# Designing a nanobody against rice actin-depolymerizing factor 4

The target is actin-depolymerizing factor 4 from Oryza sativa subsp. japonica. Its site lies mostly on strands, with neighbouring loops, and mixes charged, polar and hydrophobic side chains.

Target sequence: MANSSSGVAIHDDCKLKFNELQSKRMHRFITFMMDNKGKEIIVDKIGDRTTSYEDFTSSLPEGDCRFAIYDFDFLTAEDVPKSRIFYILWSPDNAKVRSKMLYASSNERFKKELNGIQLEVQATDAGEISLDALKDRVK

Starting nanobody: EVQLVESGGGLVQPGGSLTLSCAASGFTISGYTMAWYRQAPGKKRELVAFITIGGDTYYMDSVKGRFTISRDNAKNSVYLQMNSLRAEDTAVYYCAAHSNDDDSSSWGQGTLVTVSS

A model of the two together, with the target as the first chain:
């Protein structure tokens, strides 16, 4: 496993599960978290393709940070079906300052390990990742 | 070179069924969202159904429950099963392949479906 510039390692499953979503569209979403010691990023939850948007947003804790990947499906104005892979830094106001700093300092390294991210959002509340917010980011 | 060829269109009575096929060559459909569109005389082309890379399916309201889209990546083909056909389903049906990572799309020439007594 590889360490980030902040000294945080990235568990191999993070990239493996992301590649399943990106290449084969096997998952709707993946959440990632720091391990108990704050030394390694690990897979937290995986949502299958039947997962609702509400199921995804409910998987994000009100009092802790997460990294997340969400595969967002939409139609263009020309009725062309598309999807975009969102990378989300979930950093709610109620999370501990130390946790927010650890996630923020690891964010750029972790994004680079997930080759194929198309859009990114940093969010402190559910309104910043609402369906309307995501729709506004896609074209 | 990329090609999509539709077949299976024809004349059918109301209430009848048809299966449309779309065979791809020059690329593998496994990496694309595949769709069926239709265009009736004097009307704009409309999206009928699509099936994503991951196998999720979507249908326009007027065909939901009557039409089924499917893909067979091993045969590099996409199908549209049309049941309980109505006069308003009369149109030229087009197969399309959409790239998710760029704006490129490939289109077939179309196959005519006529629903008439």
């Amino acid at each position: 496993m590889a360490n980030s510039s902040s000294g945080v390692a990235i568990h191999d499953d993070c990239k493996l599960k992301f590649n399943e979503l990106q290449s084969k569209r096997m998952h709707r979403f993946i959440t990632f978290m720091m391990d108990n010691k704050g030394k390694e990023i690990i897979v937290d939850k995986i949502g299958d393709r039947t997962t609702s948007y509400e199921d995804f947003t409910s998987s994000l804790p009100e009092g802790d940070c997460r990294f997340a990947i969400y595969d967002f499906d939409f139609l263009t104005a020309e009725d062309v079906p598309k999807s975009r892979i969102f990378y989300i830094l979930w950093s709610p106001d109620n999370a501990k300052v130390r946790s927010k700093m650890l996630y923020a300092s690891s964010n750029e390294r972790f994004k680079k390990e997930l080759n194929g991210i198309q859009l990114e959002v940093q969010a402190t509340d559910a309104g910043e990742i609402s369906l309307d917010a995501l729709k506004d980011r896609v074209k | 070179e990329v090609q999509l060829v539709e077949s299976g269109g024809g004349l059918v009575q109301p209430g009848g069924s048809l299966t449309l096929s779309c065979a791809a060559s020059g690329f593998t459909i496994s990496g694309y969202t595949m769709a069926w569109y239709r265009q009736a005389p004097g009307k704009k082309r409309e999206l009928v159904a699509f099936i994503t890379i991951g196998g999720d399916t979507y249908y326009m309201d007027s065909v939901k429950g009557r039409f089924t889209i499917s893909r067979d990546n091993a045969k590099n083909s996409v199908y549209l099963q049309m049941n309980s056909l109505r006069a308003e389903d009369t149109a030229v049906y087009y197969c399309a392949a959409h790239s998710n990572d760029d704006d490129s799309s490939s289109w077939g020439q179309g196959t005519l479906v006529t629903v008439s007594s």

All structures and binding effects described here are computed predictions, not measurements. Residues are numbered sequentially along each chain, without an antibody numbering scheme. Substitutions are always in the binder, and each mutant is built from, and compared with, the best design so far.

## The binding loops and the target's charged surface

Mutant 1. Binder D56, in CDR2, forms salt bridges with target R28 and R49 but lies near the negative target D73. Binder N100, in CDR3, hydrogen-bonds to the side chain and backbone of target S83. What do D56Q and N100Y do together?

Prediction: Little change is expected, and neither is kept. Q56 hydrogen-bonds to target R49, while Y100 rests against target R25, K82 and S83. Gains and losses may offset each other.

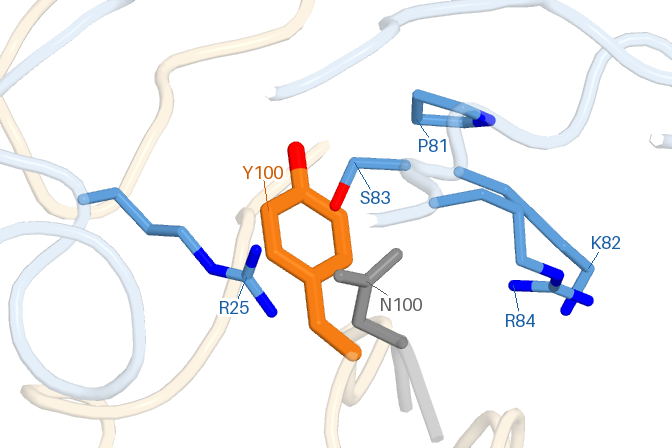
N100Y near target R25 and P81 to R84, with the old side chain gray, the new one orange and target residues blue. These views use one predicted model apiece and draw its polar contacts as dashes; the text goes by what most predictions agree on, which may be fewer bonds.

Mutant 2. What if N100E alone replaces the amide that bonds to target S83?

Prediction: This is expected to hurt greatly. The binder cannot be placed reliably, so no contacts explain the loss.

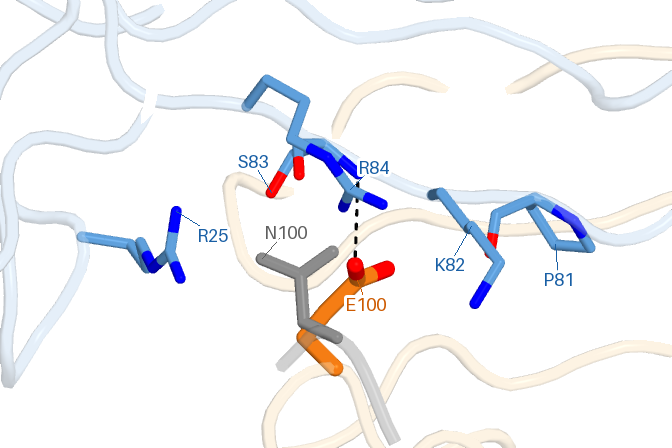
N100E beside target K82, S83 and R84.

Mutant 3. Binder T33, in CDR1, touches target P81, and the backbone of S99, in CDR3, bonds to target K82. How do T33V and S99E fare?

Prediction: The pair is expected to hurt. Both contacts survive, but binder D103 loses its salt bridge to target K82. That may contribute, though neither substitution can be singled out.

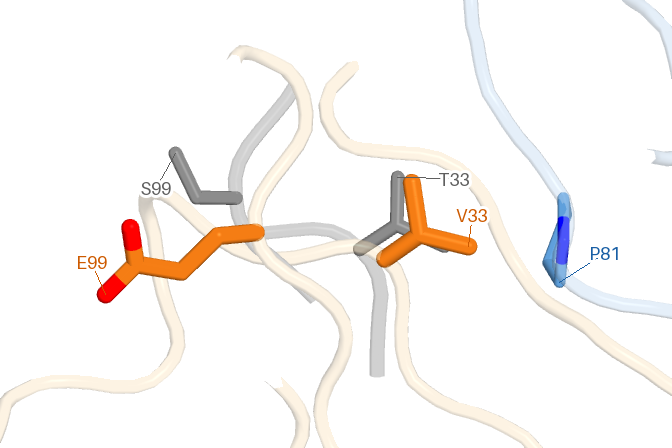
T33V and S99E with target P81.

Mutant 4. D103E lengthens the CDR3 acid that pairs with target K82. Does the reach matter?

Prediction: Expected binding stays about the same, so D103 remains. E103 forms salt bridges with target K82 and R84, but binder S99 loses its backbone bond to K82, perhaps cancelling the gain.

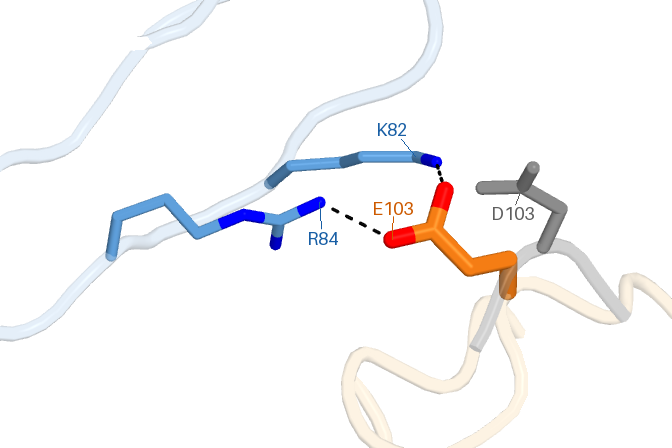
D103E with target K82 and R84.

Mutant 5. In CDR3, H98 lies against target V80 and P81, and N100 bonds to target S83. What follows from H98Y with N100Y?

Prediction: Together they are expected to hurt. No dependable bound arrangement emerges, leaving the cause open.

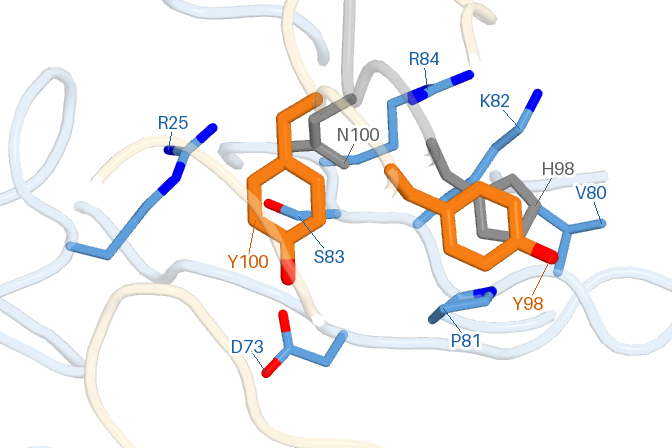
H98Y and N100Y along target V80 to R84.

Mutant 6. G54, in CDR2, only grazes target K24 and R25, while N100 holds target S83. What about G54Y with N100K?

Prediction: This combination is expected to hurt. Y54 meets target R25 and hydrogen-bonds to target R49, and K100 forms a salt bridge with target D73. However, the hydrogen bonds to S83 and the salt bridges of binder D56 disappear, and the new contacts may not repay that cost.

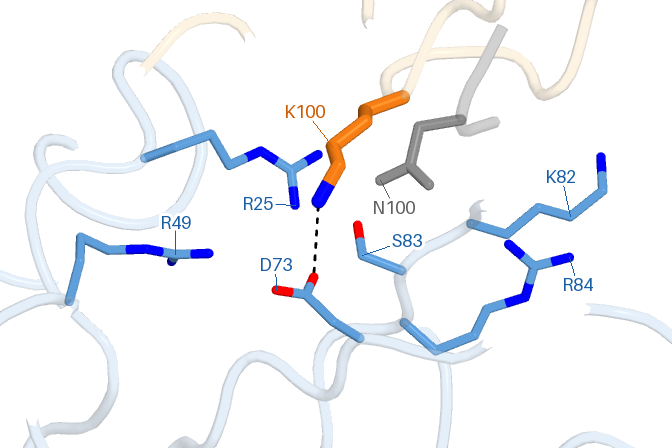
N100K among target R25, R49, D73 and S83.

## CDR2 and the target's arginines

Mutant 7. Binder D56 pairs with target R28 and R49. How does the aromatic substitution D56W compare?

Prediction: Tryptophan is expected to hurt. It lies against target R49 and T50 without the salt bridges, suggesting that packing is a poor replacement for polar bonds here.

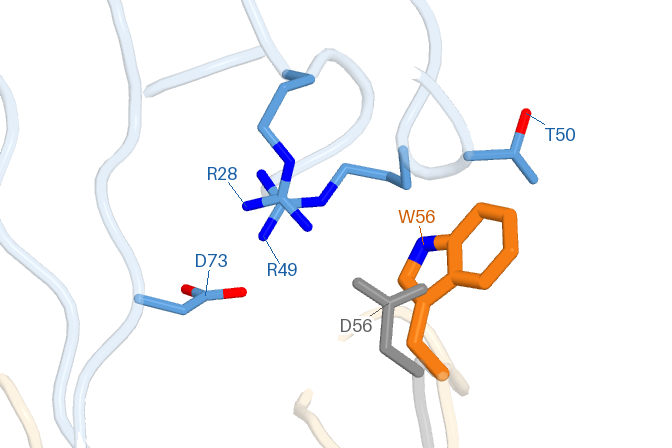
D56W with target R28, R49, T50 and D73.

Mutant 8. D56N turns the same acid, near target R28, R49 and D73, into an amide. What happens?

Prediction: The substitution is expected to help, and it joins the best design so far. N56 hydrogen-bonds to both arginines and to the backbone of R49. It probably benefits from keeping these partners while shedding the repulsion from D73.

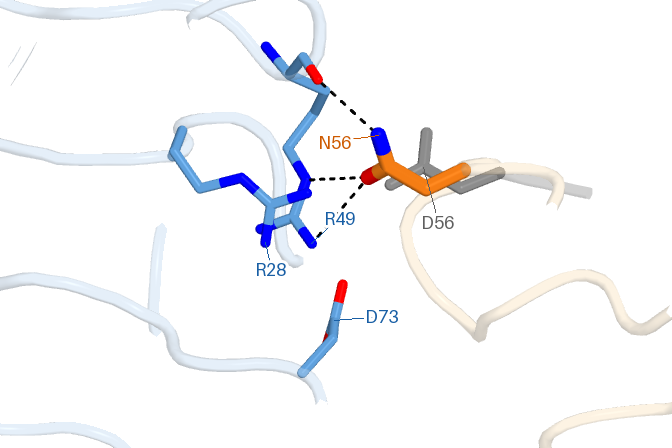
D56N with target R28, R49 and D73.

## CDR3 and CDR1

Mutant 9. Binder N100 now bonds to target R84 through its own backbone, as well as holding target S83. What does N100W do?

Prediction: It is expected to hurt severely. The complex is too uncertain to read contacts from, though a large ring plausibly cannot reproduce the amide's bonding.

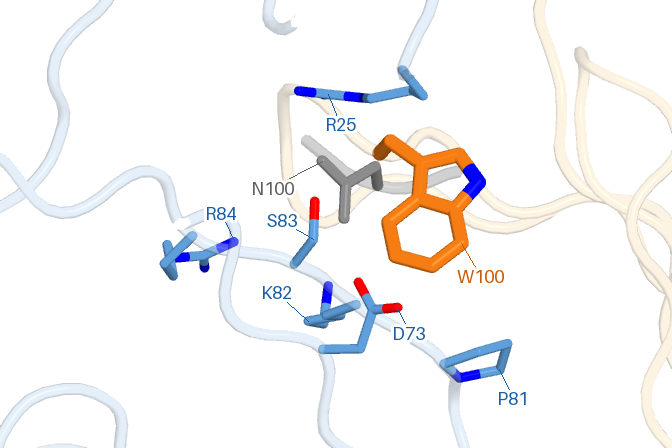
N100W near target R25, D73, S83 and R84.

Mutant 10. G31, in CDR1, has no lasting contact with the target. Does G31D change anything?

Prediction: No clear effect is expected, and G31 stays. D31 also finds no steady partner. Binder I53 and N100 lose packing against target R25 and S83, respectively, at little apparent cost.

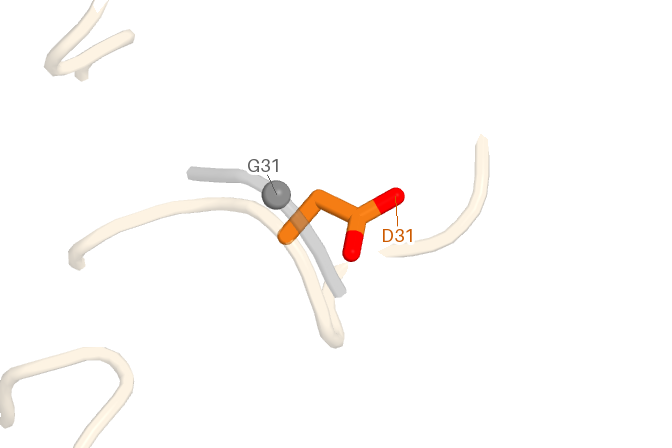
G31D, with no target residue close enough to draw.

Mutant 11. M34, also in CDR1, likewise lacks a steady target partner. What comes of M34V?

Prediction: Valine is expected to help and is carried forward with N56. It makes no steady contact either, so the interface does not explain the gain. An effect on how the loop is supported is one possibility.

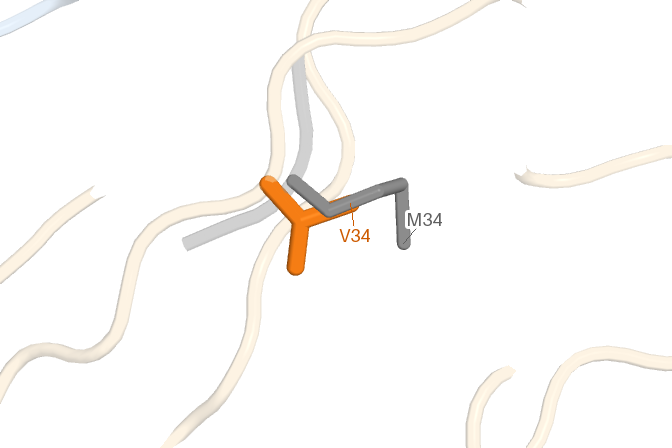
M34V, with no target residue close enough to draw.

Mutant 12. N100D puts a similarly sized acid in place of the amide contacting target S83 and R84. How does it fare?

Prediction: The acid is expected to hurt. D100 keeps a hydrogen bond to S83 but loses those to the S83 backbone and R84. Binder S99 and D102 also lose backbone bonds to target K82. A likely reason is that asparagine's side chain can donate hydrogen bonds, whereas aspartate's only accepts them.

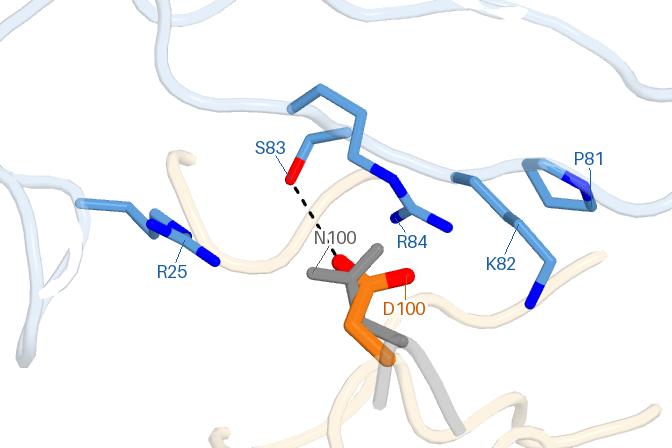
N100D beside target K82, S83 and R84.

## Around target P81

Mutant 13. In CDR2, F50 covers target L75 and P81, and N56 bonds to target R28 and R49. What is the effect of F50Y with N56Y?

Prediction: These are expected to hurt a great deal. Y50 retains its packing, but Y56 scarcely meets the arginines, and binder Y58 loses its hydrogen bonds to target R28 and D73. The disrupted polar network is a plausible cause, although F50Y may share responsibility.

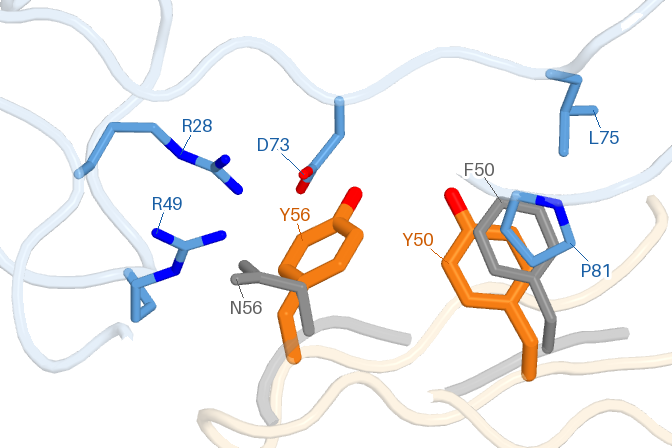
F50Y and N56Y with target R28, R49, D73, L75 and P81.

Mutant 14. In CDR1, binder T28 has no steady contact and T33 touches target P81. What do T28N and T33Q bring?

Prediction: The pair is expected to help, and both are kept. Q33 lies along target P81 and K82 and hydrogen-bonds to target S83, while N28 finds no steady partner. Binder A35, T52 and N100 gain contacts with target P81, D73 and R84, respectively. Glutamine's reach may matter, but its effect is not isolated.

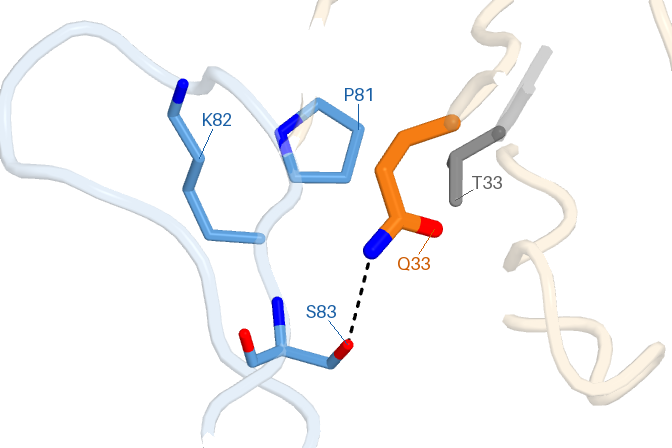
T33Q with target P81, K82 and S83.

Mutant 15. Binder Q33 and N100 both hydrogen-bond to target S83, and N100 also bonds to target R84. What if Q33I and N100V make them hydrophobic?

Prediction: Doing so is expected to hurt. I33 still touches target P81 and K82, and V100 touches S83, but neither hydrogen-bonds to the target. That loss may explain the result, with each position's share unknown.

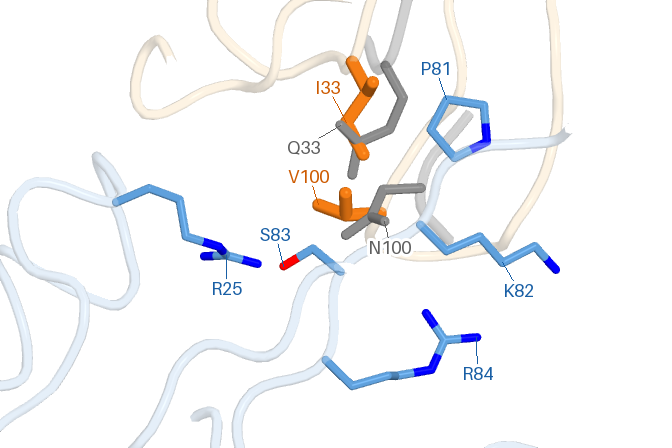
Q33I and N100V near target R25 and P81 to R84.

Mutant 16. Binder Q33 spans target P81, K82 and S83. How does Q33M alone compare?

Prediction: Binding is expected to be much the same, so Q33 stays. M33 keeps the packing on P81 and K82 without the S83 bond, and binder I53 regains contact with target R25. A long, flexible side chain may therefore matter more here than that hydrogen bond.

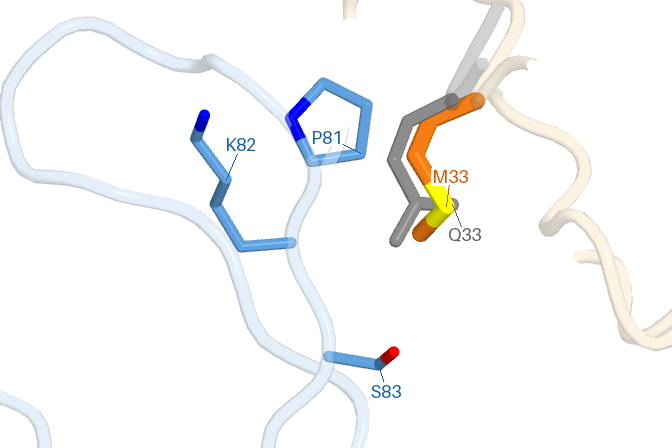
Q33M with target P81, K82 and S83.

## The whole interface

The best design overall is mutant 14, which carries T28N, T33Q, M34V and D56N. It is predicted to bind far better than the starting nanobody, and its interface is modelled with confidence.

Final sequence: EVQLVESGGGLVQPGGSLTLSCAASGFNISGYQVAWYRQAPGKKRELVAFITIGGNTYYMDSVKGRFTISRDNAKNSVYLQMNSLRAEDTAVYYCAAHSNDDDSSSWGQGTLVTVSS

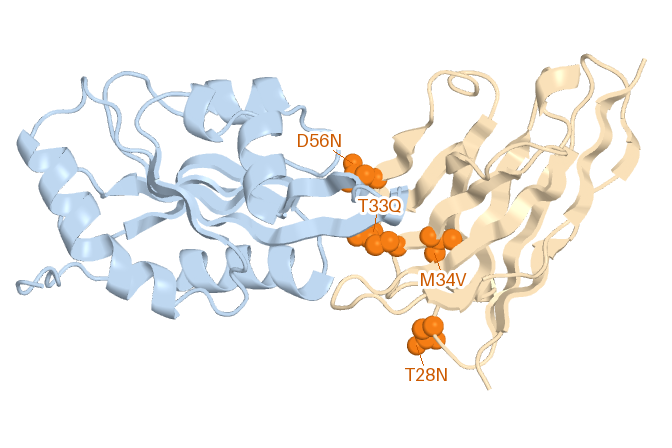
The final complex, with the target pale blue, the binder pale orange and side chains that differ from the start as orange spheres.

The predictions favor a binder that covers target L75, V80 and P81 and makes polar bonds around them. Binder A35, L47, F50 and H98 supply the cover, and Y37 bonds to the backbone of target D79. At binder position 33, a long side chain such as glutamine or methionine suits target P81 and K82. Valine is favored over methionine at 34, for reasons the contacts do not reveal.

The favored polar partners are small neutral amides: binder N56 for target R28 and R49, with binder Y58 alongside, and binder N100 for target S83 and R84. The predictions argue against tryptophan at either position and against acids at 100. Even at 56, where an acid can form salt bridges, they prefer asparagine.